Scientist: The target is a bacterial coenzyme Q-binding protein COQ10 START domain-containing protein.
Target sequence: MPYVETSIIIKAESEKVYSLACNMEKYPDYMRDVESVTVIERKDRETITDWETSVDGTPIYWKEIDYFDDKNLTITYKLIEGDLDKFEGQWKFRTVPEGTEVTLGVDFDFGIPVLEELIGPTLLVKVRENSMMMLEGMKKEIEEGLSGE
Starting binder: EDKDEKLAKELFKELDYIIKKKIKKKKIKLSKKDISKFFTDESVDKYIEELEKNHPNSLIKSVVKKIKSLFDKGQLDALFVVILRVSLFFKRQ

In silico complex, binder last:
């Protein structure tokens, strides 16, 4: 139900940015609120990963499946199980004159109706902040010369 | 009873840690104006009623007391964190 979309421009080639984004197990190295990402299974164009992130210090855990579309430079992800009832969306990488526009879309649902009524708008802002933190972390990592895992 | 006491210890250990850190730091990430729109007497009472209905044990009395205290003191950042953690704690059970 709630949907958040954020974007950023990273001054690098789209395939380079996409390649970094596909290496999710490195996210904790440069994304502040991503505490861990563990690859459980790896297949040709998909992985199953275990995530721990935080919202204002509150740990949030889930397992997700990630699909990599190298042709269209798109990562699709979907929660399998965890602290939310729904957590899914896409990373899109589009070439623009200044580099790459990275767009992260997040559909989420904590599945606790009274919680959504009380703090739903605040949760939406927090998810947006966390999404932007991830994009800013990626931008800094690449533009400061730490790209190319 | 043993189960309820064990759950209470775990939950309050986490809540005490969070409250000590938030009170000491006085960290505010959202505008208090935006947050205060959603933390009203009515919305907080409704959440408390749902907690008491779904978890009628001694643990809930202490949780409710903490929630009311944070709301009455206007400590809305801490209240947000406490409500999120309490809700997730029970969802995980």
Every structure and every binding outcome discussed here is computed by models, not measured in a laboratory.

Scientist: The first mutant carries K22R, in the binder's helix 1. How does it compare with the baseline, meaning the best design so far, which for now is the starting one?

Colleague: Computed binding stays about level, so the starting design remains the baseline. K22 hardly reaches the target's D56, whereas R22 rests against it and forms a salt bridge. Meanwhile the binder's L30 loses its contact with the target's T122. Perhaps the gain in charge pairing is offset by that lost packing.

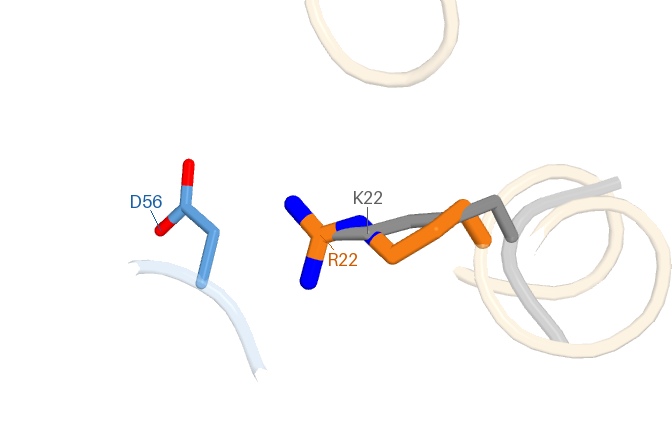
Close-up of K22R, with the old side chain in gray, the new one in orange and the target's D56 in blue. Here and below, any dashes link polar atoms that lie close in one sampled model; the text follows the consensus of the predictions, so the two can differ.

Scientist: Next is S87A, in helix 5 of the binder. What does removing that hydroxyl do?

Colleague: Predicted affinity is essentially unchanged, and the baseline stands. Both S87 and A87 pack against the target's L115. Around them, the binder's L30 shifts from T122 to D56, F38 picks up T122, and K91 touches D83. The likely reason for the tie is that a small side chain meets L115 either way, and the hydroxyl makes no polar contact there.

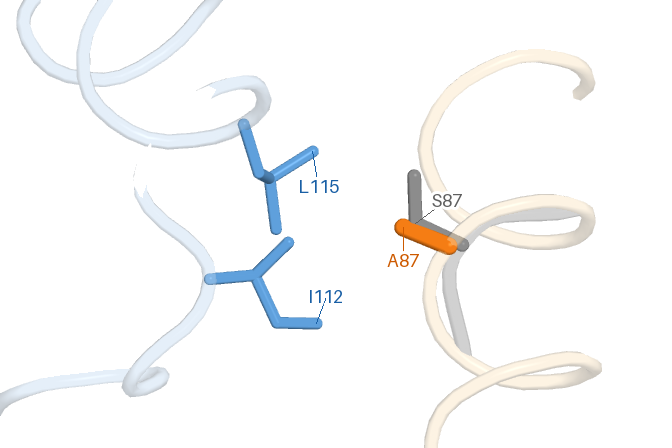
Close-up of S87A beside the target's I112 and L115.

Scientist: What about Y47F, in helix 3? It also takes away a hydroxyl, this time from an aromatic ring.

Colleague: This mutant is predicted to bind about as well as the baseline, which is kept. Y47 lies on the target's V114 and L118, and F47 covers the same pair. K91 gains a contact with the target's D83, while L30 lets go of T122. The ring probably does most of the work here, since the hydroxyl has no listed partner on the target.

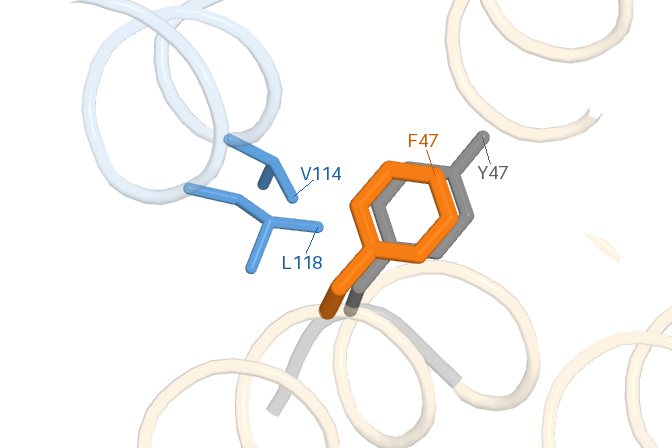
Close-up of Y47F with the target's V114 and L118.

Scientist: One turn earlier in helix 3, K46R swaps one positive side chain for another. Does the target notice?

Colleague: Barely, if at all: computed binding holds steady and the baseline doesn't move. K46 makes a salt bridge with the target's E117, and R46 makes one too. Keeping the positive charge seems to be enough to preserve the pairing.

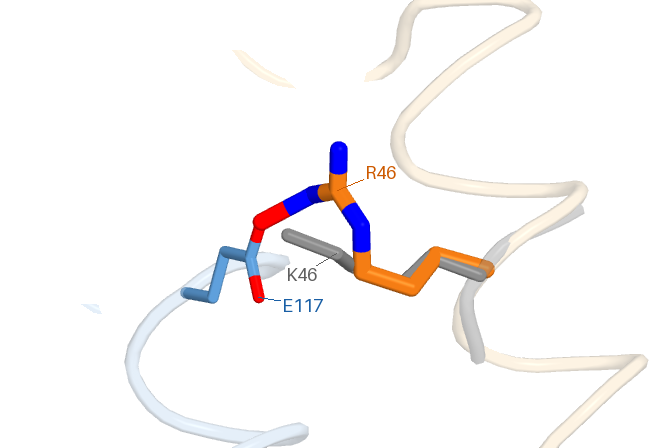
Close-up of K46R facing the target's E117.

Scientist: Now a mutant with two changes, K46N/L84G. One is at that same helix 3 position, the other in helix 5.

Colleague: Together they are predicted to weaken binding, so the mutant is dropped. In the baseline, K46 pairs with the target's E117, and the binder's L84 packs on V55 and T58. Neither N46 nor G84 has a dependable contact in the model. Asparagine has no charge to offer E117, and glycine has no side chain to cover a greasy patch. Either loss could matter, and this mutant can't separate them.

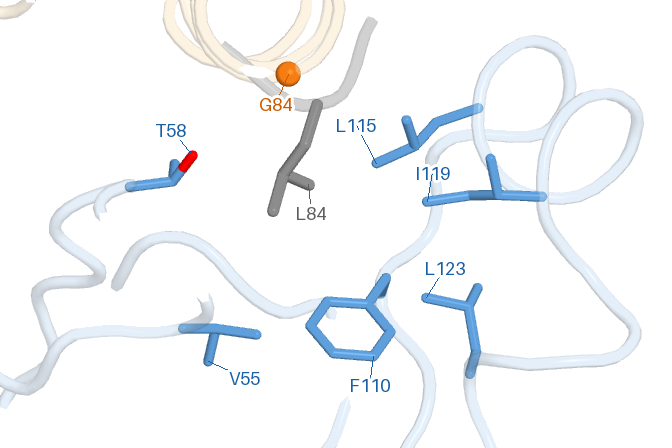
Close-up of L84G, showing the target's V55, T58, F110, L115, I119 and L123.

Scientist: F38G strips a whole aromatic side chain from the loop before helix 3. What happens to the baseline's contact there?

Colleague: Predicted affinity increases, and F38G becomes part of the new baseline. F38 packs on the target's P121, while G38 only grazes E117 and L118. Nearby, S43 now packs on L118, and K91 exchanges I112 for the target's D83 and L84. One inference is that the bulky ring gets in the way at this spot, and that its neighbors settle better without it.

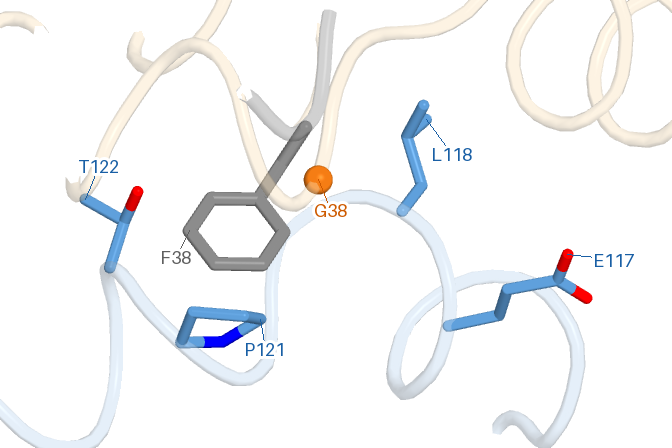
Close-up of F38G near the target's E117, L118, P121 and T122.

Scientist: On that new baseline, try E50R/V81L. The first change reverses a charge in helix 3, and the second enlarges a side chain in helix 5.

Colleague: Computed binding goes down, so neither change is carried forward. Yet the contacts look much the same: R50 still packs on the target's V114, as E50 does, and L81 has only slight contact with V55, D56 and T58, where V81 grazes the last two. The contacts don't explain the drop, and the two changes aren't tested apart.

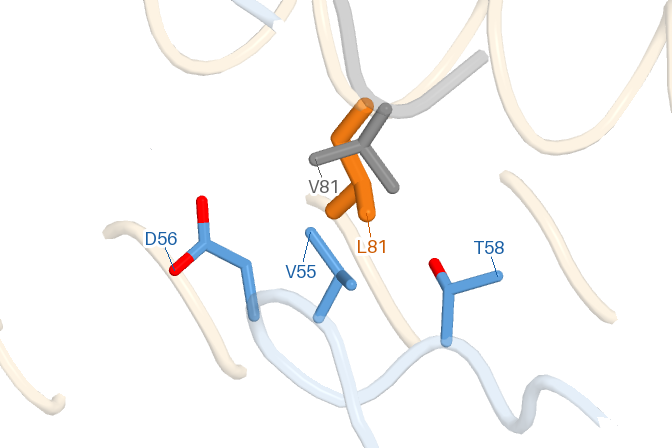
Close-up of V81L with the target's V55, D56 and T58.

Scientist: S43T adds one methyl group at the start of helix 3. Is there any use for it?

Colleague: None that shows: the prediction is a near tie, and the baseline is retained. S43 packs on the target's E117 and L118, and T43 does the same. E50 loses its contact with V114. The extra methyl probably adds little because the smaller serine already meets both residues.

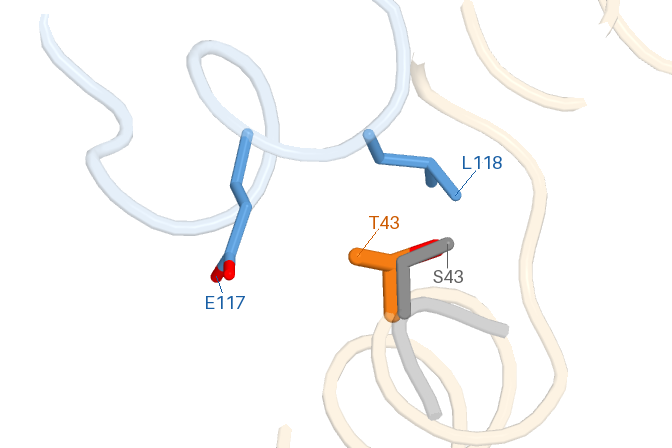
Close-up of S43T with the target's E117 and L118.

Scientist: I83A cuts back a hydrophobic side chain in helix 5, one that packs on the target's L118 and I119. Where does that leave the mutant?

Colleague: It is predicted to strengthen binding by a large margin, and A83 joins the baseline. The alanine itself only brushes L115, L118 and I119. Its neighbors do more: V44 packs on L118, Y47 adds L115, and the binder's L84 adds I119. R85 gives up a hydrogen bond to T58. A smaller residue at 83 may let the surrounding side chains close in on this greasy surface.

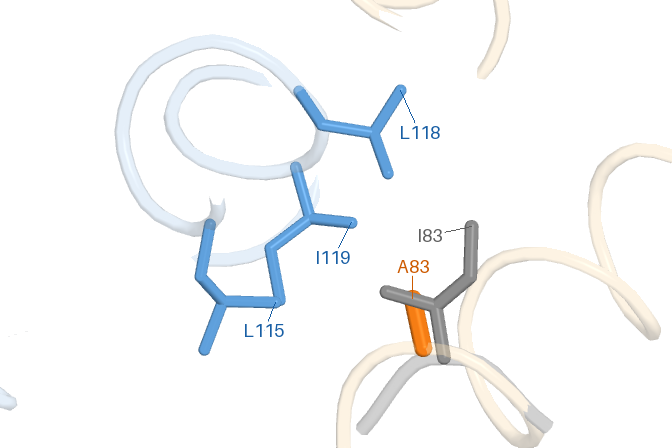
Close-up of I83A with the target's L115, L118 and I119.

Scientist: S36F goes the other way, putting a large aromatic where helix 2 has a small polar residue with no steady contact.

Colleague: Predicted affinity increases again, and the baseline now includes F36. The new ring packs on the target's T122. Beside it, I35 forms a backbone-to-backbone hydrogen bond with T122 and packs on V125, and F80 reaches D56. There are losses too: L30 leaves K126, D34 leaves V125, and K91 leaves the target's L84. The plausible gain is hydrophobic cover where serine offers none.

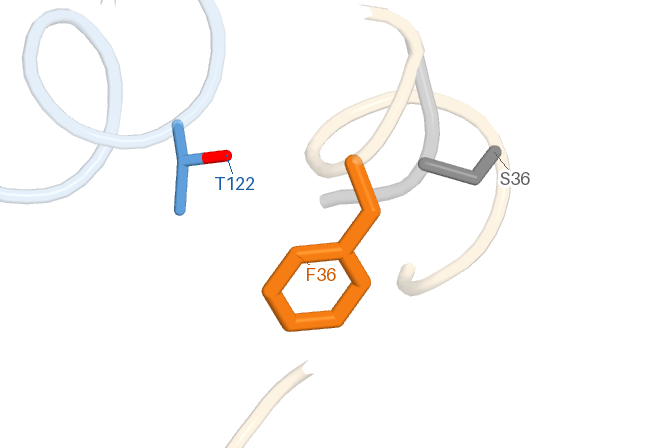
Close-up of S36F with the target's T122.

Scientist: Two leucines in helix 5 change at once in L84I/L88E. One change is a subtle reshaping, the other brings in a negative charge.

Colleague: This pair is predicted to weaken binding severely, and the baseline keeps both leucines. There, the binder's L84 packs on the target's V55, T58, F110 and I119, and L88 on D83 and F110. Neither I84 nor E88 keeps a dependable contact. A glutamate near the target's D83 would set like charges against each other, which may contribute, but the effect of I84 isn't isolated.

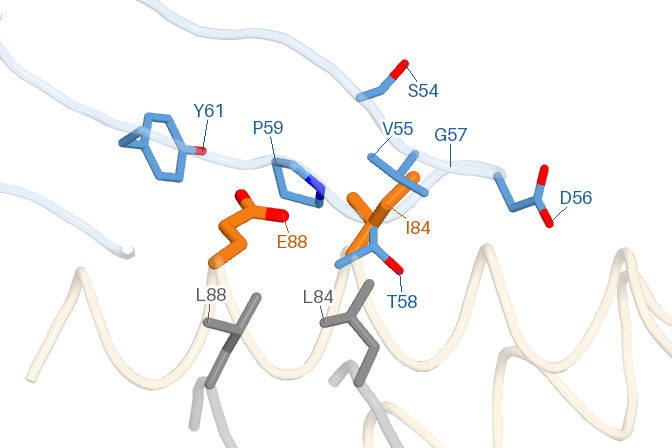
Close-up of L84I and L88E, with the mutant laid onto the earlier design's pose, near the target's S54, V55, D56, G57, T58, P59 and Y61.

Scientist: Back to the loop before helix 3. F39P replaces a ring that packs on the target's L118 and I119.

Colleague: Computed binding goes down, and F39 stays in the baseline. P39 still packs on L118 but not on I119. The I35 backbone also loses its hydrogen bonding with the target's T122, and the I35 side chain loses V125. Proline is rigid, so it may not suit the shape this loop needs.

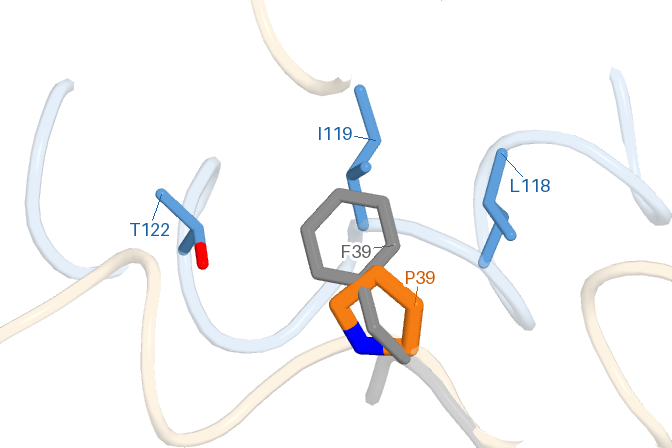
Close-up of F39P with the target's L118, I119 and T122.

Scientist: The same position takes a flexible side chain in F39M/K46R, along with the lysine-to-arginine change seen earlier.

Colleague: Predicted affinity increases, and both changes enter the baseline. M39, like P39, packs on the target's L118 and not on I119. R46 keeps the salt bridge with E117, and the binder's E42 no longer sits close to that like-charged residue. K46R alone made no difference in the starting design, which hints that F39M matters more, but the baseline has changed since then and F39M isn't tested alone. A flexible, greasy methionine may simply fit this loop well.

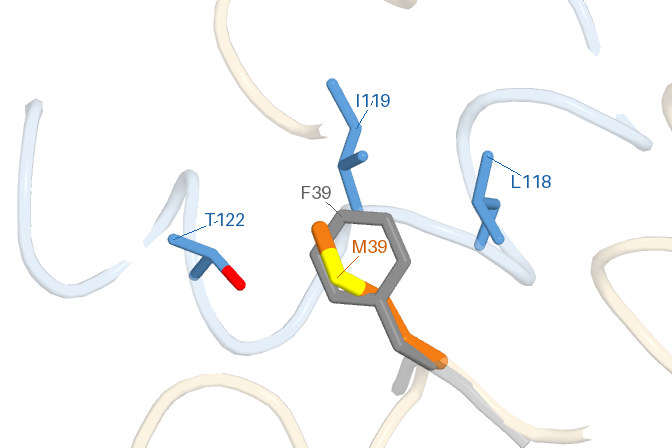
Close-up of F39M with the target's L118, I119 and T122.

Scientist: G38H puts a ring back where the baseline has glycine. Does the target accept this one?

Colleague: It is predicted to weaken binding, so G38 remains. H38 packs on the target's P121, much as F38 did, and M39 regains I119. More contact, then, doesn't mean a better prediction. With both F38 and H38 ranking below glycine, bulk at this loop position looks unfavorable.

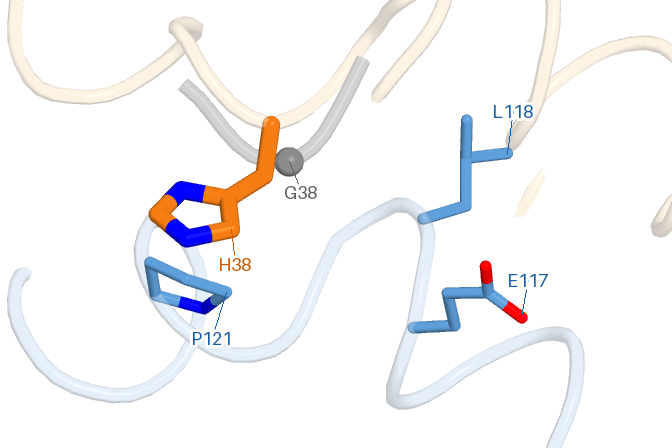
Close-up of G38H with the target's E117, L118 and P121.

Scientist: And I18L, in helix 1, which exchanges one greasy side chain for another of the same size?

Colleague: Computed binding is practically the same, and the baseline is unchanged. I18 only skims the target's G57, and L18 has no steady contact at all. The position is probably too marginal for the shape of its side chain to count.

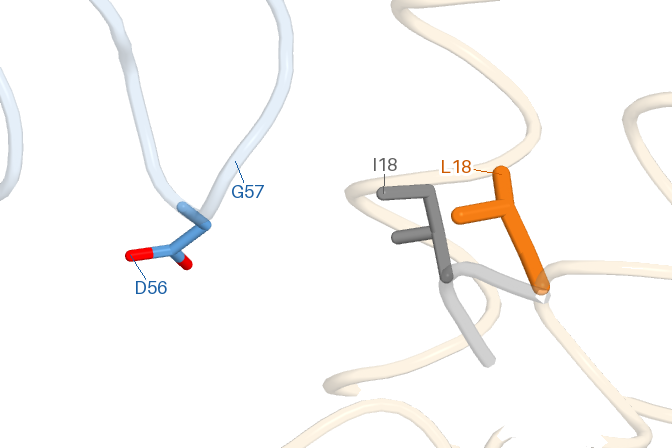
Close-up of I18L with the target's D56 and G57.

Scientist: So which design ends up as the overall best?

Colleague: The one carrying S36F, F38G, F39M, K46R and I83A. Its predicted affinity is much higher than the starting design's.
Final binder: EDKDEKLAKELFKELDYIIKKKIKKKKIKLSKKDIFKGMTDESVDRYIEELEKNHPNSLIKSVVKKIKSLFDKGQLDALFVVALRVSLFFKRQ

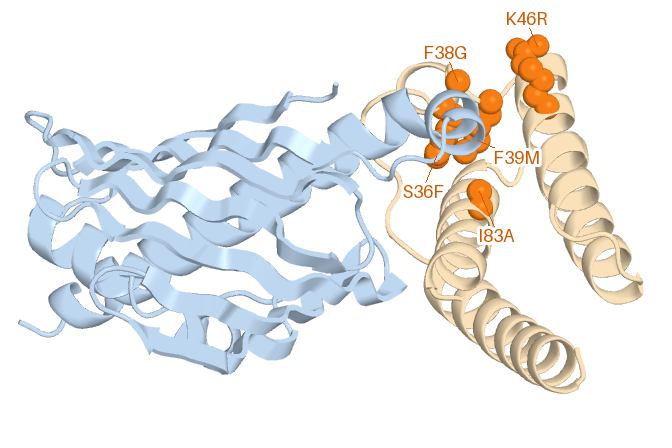
The whole final complex, with the target in pale blue, the binder in pale orange and the side chains that differ from the start as orange spheres.

Scientist: What does this target want from a binder, then?

Colleague: The predictions favor a greasy surface with well-placed positive charges. In helix 5, the binder's F80, L84 and L88 cover a hydrophobic stretch that includes the target's V55, F110 and I119. Keeping both leucines looks wise, although each was changed only alongside something else. Y47 wants an aromatic ring over V114 and L118, and F36 adds useful cover at T122.

Size matters as much as greasiness. Position 83 favors alanine over isoleucine, and 38 favors glycine over either ring tried. At 39, methionine looks suitable and proline doesn't, with the caution that methionine arrived together with K46R. Serine is already sufficient at 43, and serine or alanine serves at 87.

For charge, position 46 suits lysine or arginine opposite the target's E117. K91 pairs with D85 and R92 with D83, so keeping them positive is sensible, though neither was varied. Avoid a negative charge at 88, beside D83, and be wary of changing E50 and V81 together, for reasons the contacts don't reveal. Positions 18 and 22, out at the edge, offer little to gain from the changes tried.